# Nanobody variants against a Xanthomonadaceae acyl carrier protein

Target, an acyl carrier protein from Xanthomonadaceae: MDKEQVLAKLKEMLHERFSIDMSQLRGDTRRADIGIDSILMVDLMLDIETELDFTFDMMDMPSNPSLDEVSELILRNLNKSAT

Starting nanobody, numbered sequentially along the chain: DVQLVESGGGSVQAGGSLRLSCAASGKTLNIRVMGWFRQAPGKEREGVAAGSVSRPITYYADSVKGRFTVSLDNAENTVYLQMNSLKPEDTALYYCAARVLDPGGRSSAGGTTYWGQGTQVTVSS

Predicted starting complex, target first:
Amino acid sequence: MDKEQVLAKLKEMLHERFSIDMSQLRGDTRRADIGIDSILMVDLMLDIETELDFTFDMMDMPSNPSLDEVSELILRNLNKSAT
Amino acid sequence: DVQLVESGGGSVQAGGSLRLSCAASGKTLNIRVMGWFRQAPGKEREGVAAGSVSRPITYYADSVKGRFTVSLDNAENTVYLQMNSLKPEDTALYYCAARVLDPGGRSSAGGTTYWGQGTQVTVSS
């Protein structure tokens, strides 16, 4: 998957599962802007592992990440699994 | 129903350490995530640290990274917060929280967050 495919999947999950309007879901949208608190963020990351069939081994991102930053983290972990 | 009981709060001098504990109890618990929030007077509640019960996925607020460590004991449905190098700005009411899967739920959207009553941490300069 590439970064744009990962971002699109994140937006889809947020829209379908949490009823967040797609107009609020941009690459620069931060988790706090759409009501995703820290504990729900960890829970959502578990969902992402299942949905994309990978594991997070690298967790270096800011405490209030943007969707772009989350997508980059996912991509780095996916590329690690591919090597 | 789910009950969360915090312990370990108190007063400490700057540079000191405290260890918070929080145990979850209730029937048919399917806990996904446990963690800690804090709220100082006149401020919004903020997430401090959280961890998954099943995977090594953690969260830390930027202000506590390197000083605080969250850990979980899944057998006891208990989360801990080891707080080192404490600063006066860490003074707050610390709440335990848990994400518990609803009956029939299968993902984060099918879970409910439960909260403890809070334990006070006071750090003197």

Every structure and outcome here reflects a model's prediction, and none was measured in the lab.

## CDR3 and the target surface around D43

With S108A, the binder likely ranked above the starting design. This CDR3 serine had rested against target D43 and hydrogen-bonded to target D47 through both side chain and backbone. Alanine kept the packing and the backbone bond, while binder R32 gained contact with target L46 and binder R99 with target D43. The hydroxyl seemed dispensable, and this variant became the parent sequence.

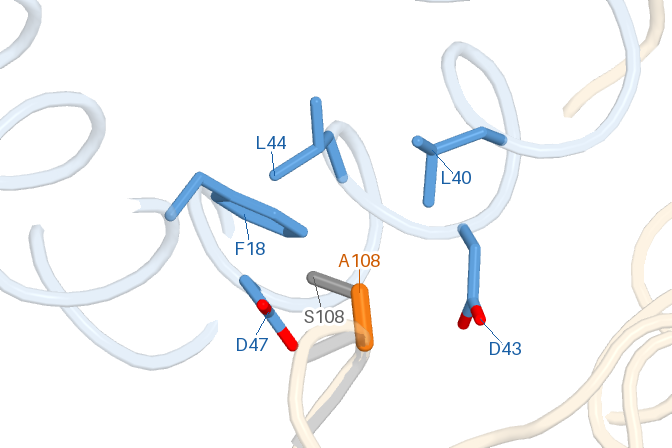
S108A with target F18, L40, D43, L44 and D47, showing the old side chain in gray, the new one in orange and target residues in blue. Here and below, any dashes link polar atoms that lie close in one sampled model; the description keeps to bonds found in a majority of the models.

Incorporating A109F was predicted to reduce affinity. Alanine had lain against target R17 and F18, but phenylalanine kept only R17, and binder A50 lost target I39. The ring may have been too large for the space, and A109 stayed.

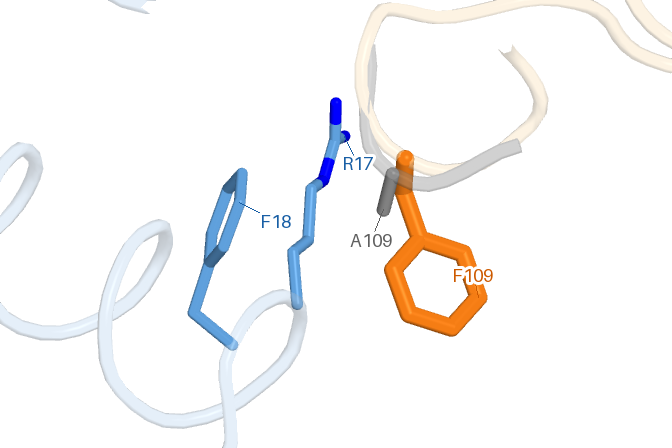
A109F with target R17 and F18.

For T113I, modelled binding worsened sharply. Both side chains only grazed target I39, so local contacts did not explain the drop. Elsewhere, binder R32, R55 and I57 lost packing against target D43, E49 and V42, respectively, hinting at an indirect shift. T113 was retained.

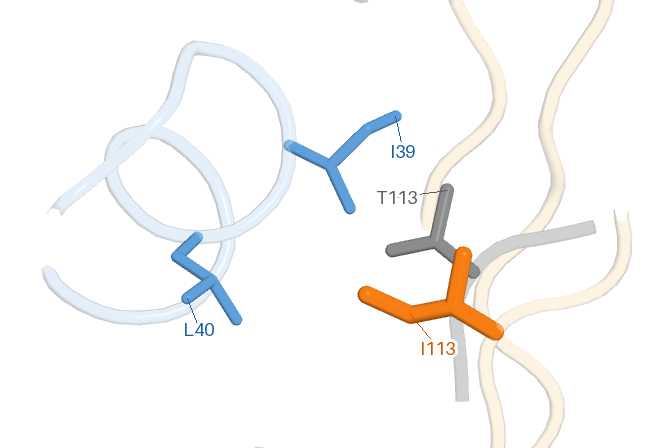
T113I with target I39 and L40.

With G104D+A108Y+A109P, the binder likely ranked below the parent sequence. Tyrosine spread across target R17, F18, D43, L44 and D47 and formed hydrogen bonds, but proline gave up alanine's fit against target R17 and F18. Position 104 had no stable contact either way. The broader footprint at 108 did not make a better design, though no single mutation could be blamed. All were dropped.

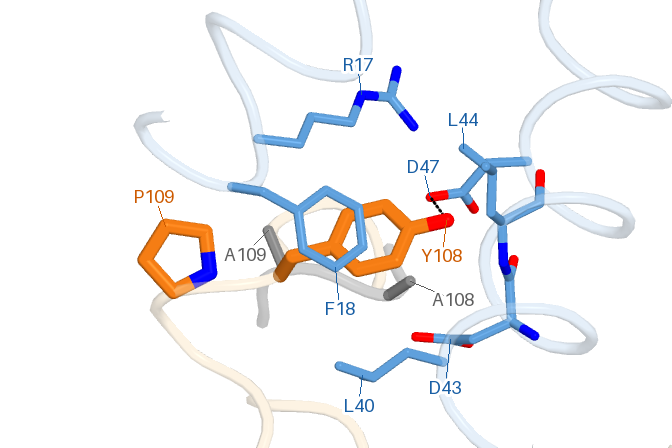
A108Y and A109P with target R17, F18, L40, D43, L44 and D47.

Incorporating A108E was expected to weaken binding. Glutamate lost the contact with target D43 and the backbone bond to target D47, and merely brushed target R17. Repulsion from those aspartates was a plausible cause, and alanine remained.

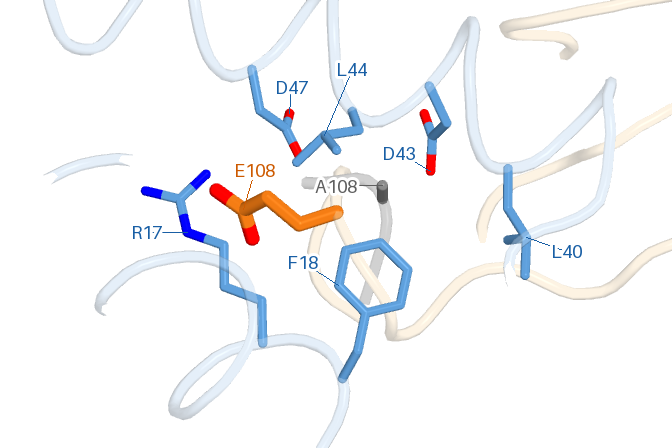
A108E with target R17, F18, L40, D43, L44 and D47.

## CDR2 and the target surface from S38 to S63

For Y59F+S107T, predicted binding improved. In CDR2, phenylalanine sat against target S38 and S63 as tyrosine had, suggesting that the ring was sufficient there. In CDR3, threonine stayed as loosely associated with target R17 and D47 as serine had been. The contacts neither explained the gain nor singled out a mutation. Both entered the parent sequence.

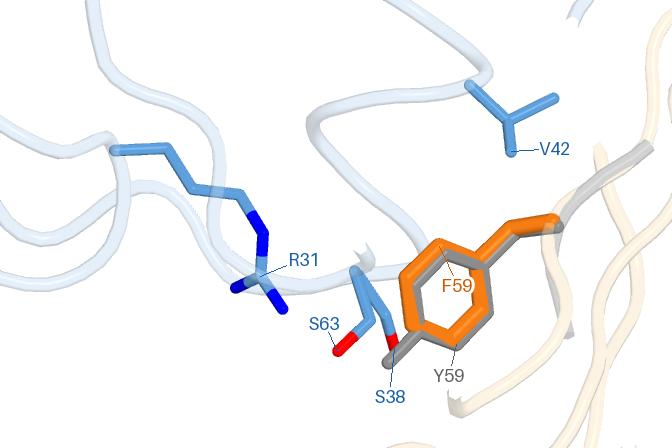
Y59F with target R31, S38, V42 and S63.

With G51N+S52T+A97K, the binder likely ranked far below the parent sequence. N51 lost glycine's faint contact with target V42, T52 added V42 to its contact with target L46, and K97 in CDR3 met target I39 and formed a salt bridge with target D37. However, binder A50, R55 and I57 lost packing against target I39, L46 and V42, respectively. The larger side chains may together have disturbed this hydrophobic patch, and none was kept.

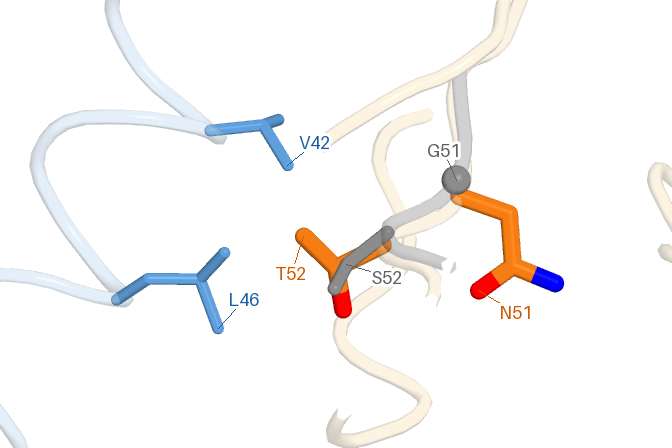
S52T and G51N with target V42 and L46.

Incorporating R55S was predicted to leave affinity about the same. Arginine had contacted target L46, E49 and T55, with a salt bridge to E49. Serine made just a hydrogen bond to E49, while binder P56 took up contact with target T55. The salt bridge appeared replaceable, but the parent sequence was unchanged.

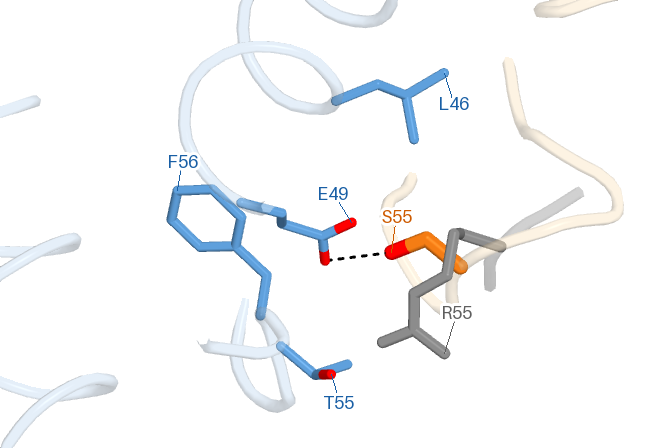
R55S with target L46, E49, T55 and F56.

## CDR1, CDR2 and the target helix from I39 to E49

For V33R, computed binding worsened sharply. This CDR1 valine had nestled among target I39, V42 and D43. With arginine, the model could not place the binder reliably, leaving no new contacts to interpret. A long, charged side chain probably did not fit this partly hydrophobic site, despite the nearby aspartate. V33 stayed.

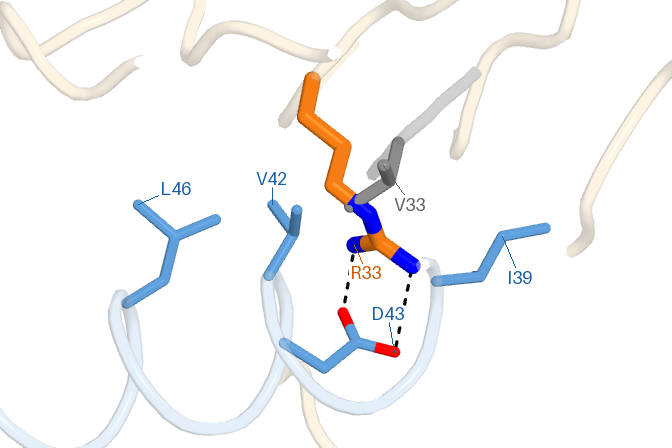
V33R with target I39, V42, D43 and L46.

With L29F+S52A+R55S, the binder likely ranked above the parent sequence. A52 kept serine's contact with target L46, where a methyl group may suit leucine better than a hydroxyl does. S55 again traded arginine's contacts for a hydrogen bond to target E49. Position 29 in CDR1 made no lasting contact before or after. Since R55S alone had been neutral, the gain probably came from the other mutations or the combination. All three were carried forward.

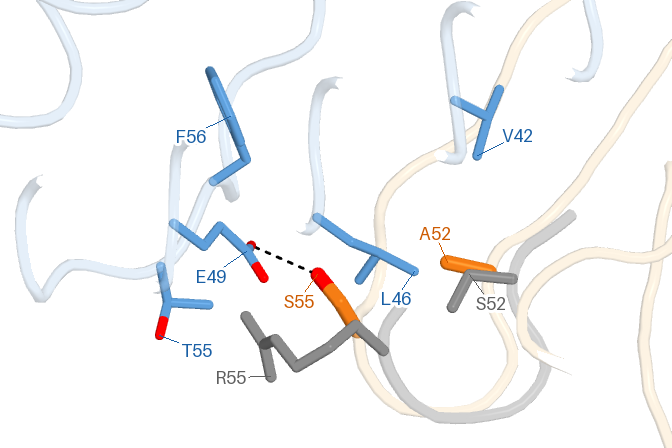
R55S and S52A with target V42, L46, E49, T55 and F56.

## Aliphatic and charged contacts around target V42 and D43

Incorporating R99N+A108V was predicted to reduce affinity greatly. Binder R99 in CDR3 had stretched across target I39 and L40 and formed a salt bridge with target D43. Asparagine kept I39 and hydrogen-bonded to D43, but lost L40 and the charge pairing. Valine lost alanine's hold on target D43 and D47. Either change could have weakened the grip on this acidic patch, and neither was adopted.

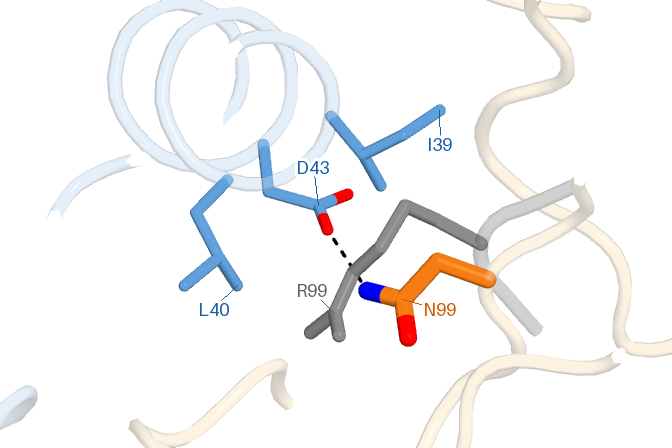
R99N with target I39, L40 and D43.

For F59L+A108K, modelled binding fell steeply. Leucine left target S38 and S63 for target M41, V42 and M45. Lysine only skimmed target R17 and F18, abandoning target D43 and D47 despite its complementary charge. Glutamate and valine had lost the same contacts, suggesting that shape mattered at 108, although F59L may have shared the cost here. The parent sequence stood.

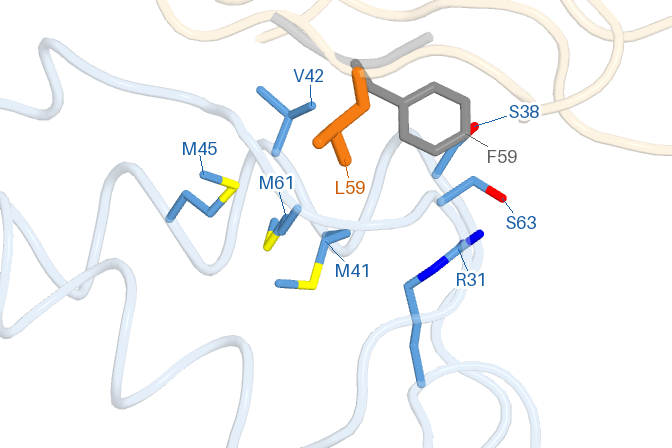
F59L with target R31, S38, M41, V42, M45, M61 and S63.

With V33I, the binder likely ranked far below the parent sequence. Isoleucine kept target I39, V42 and D43 and also reached L46. However, neighboring binder R32 lost its packing against target D43 and its hydrogen bond to that residue's backbone. As with arginine, the site seemed intolerant of added size, even one carbon, and valine was retained.

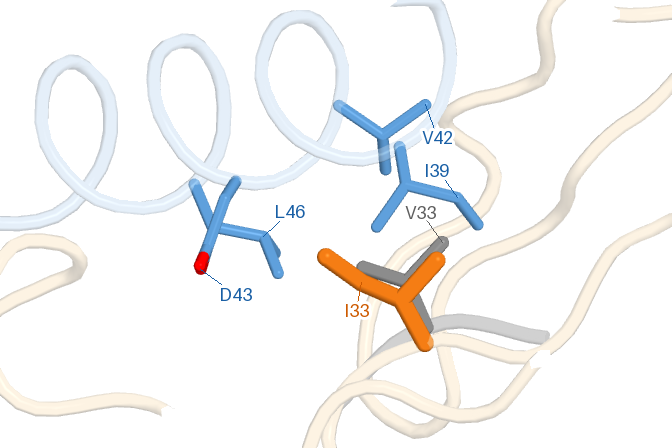
V33I with target I39, V42, D43 and L46.

## CDR2 and CDR3 along the target helix and adjoining loop

Incorporating A50W+I57T+A97P was expected to lower affinity greatly. W50 and P97 made firmer contact than the alanines had with target V42 and I39, respectively. But binder I57 had covered target V42, M45, L46, E49, F56 and M59, and threonine offered only a hydrogen bond to E49. Binder F59 also lost target S38 and S63. Reduced hydrophobic cover and tryptophan's bulk were both plausible causes, and the set was discarded.

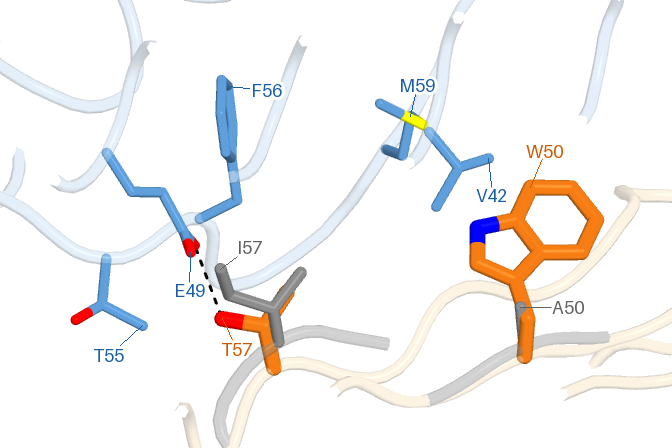
I57T and A50W with target V42, E49, T55, F56 and M59, with the old binder laid onto the new pose.

For A52S+A108S, predicted binding worsened. Both positions returned to their starting serines and kept their contacts, 52 with target L46 and 108 with target D43 and D47. S108 even regained its side-chain hydrogen bond to D47. The decline agreed with the earlier preference for alanine at 108, perhaps because burying a hydroxyl cost more than its bond returned. The share due to position 52 was unresolved, and both alanines stayed.

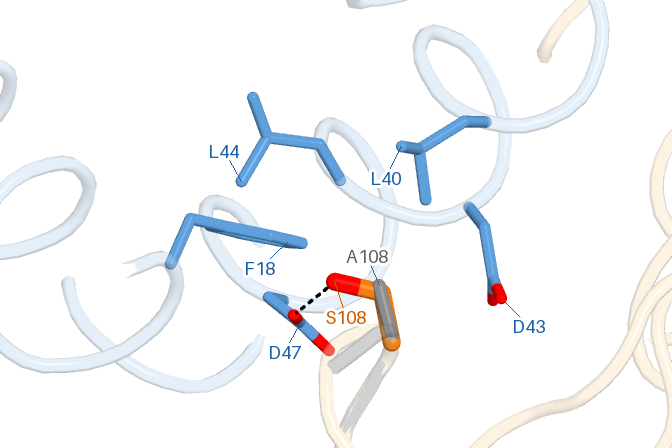
A108S with target F18, L40, D43, L44 and D47.

With I57Y+R99M, the binder likely ranked far below the parent sequence. Tyrosine kept much of isoleucine's patch but lost target L46 and E49. Methionine preserved arginine's packing without the salt bridge to target D43. Binder A108 also came away from target D43 and D47, and binder R106 approached the like-charged target R17. The lost salt bridge echoed R99N, though neither variant isolated it. Neither mutation was kept.

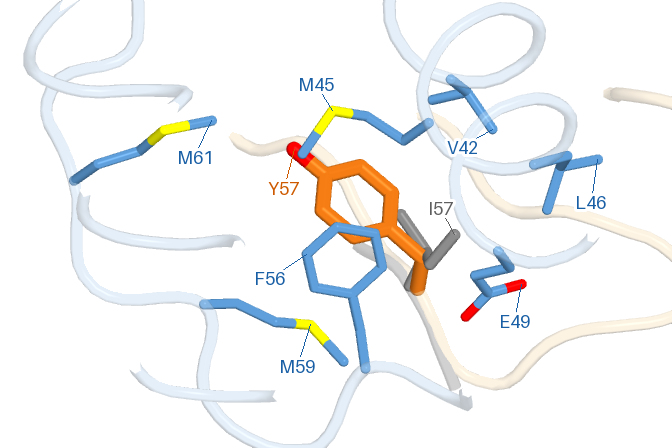
I57Y with target V42, M45, L46, E49, F56, M59 and M61.

## What the predictions favor against this target

The best design carried L29F+S52A+R55S+Y59F+S107T+S108A. It had a confidently modelled interface and was predicted to bind far better than the starting nanobody.

Its sequence: DVQLVESGGGSVQAGGSLRLSCAASGKTFNIRVMGWFRQAPGKEREGVAAGAVSSPITFYADSVKGRFTVSLDNAENTVYLQMNSLKPEDTALYYCAARVLDPGGRTAAGGTTYWGQGTQVTVSS

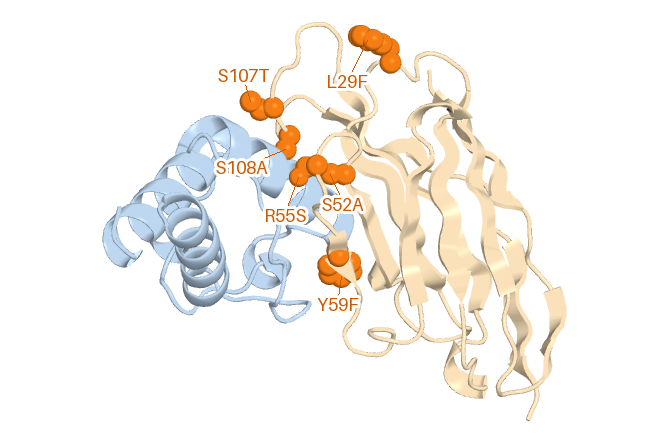
The whole final complex, with the target in pale blue, the binder in pale orange and side chains that differ from the start as orange spheres.

The predictions favor closely fitted nonpolar side chains along the target helix: binder V33 against target I39 and V42, binder A52 against target L46, and binder I57 across target V42, M45, L46, F56 and M59. They also favor positive charge from binder R32 at target D43 and D47, and from binder R99 at target D43. Alanine suited both 108, whose backbone bonded to target D47, and 109, beside target R17 and F18.

Toward the edge, the favored design kept an aromatic ring at binder 59 against target S38 and S63, with framework D62 and K65 hydrogen-bonding to target S63 and M61, respectively. Serine at binder 55 was enough for target E49. Support for the choices at 52, 57, 59 and 99 came only from combined mutations, and R32, D62 and K65 were never varied.

The predictions argue against added bulk at binder 33 and 109, a hydroxyl or negative charge at 108, and isoleucine at 113. Extra contacts or a new salt bridge did not reliably help, particularly when existing contacts around target V42 and D43 were lost.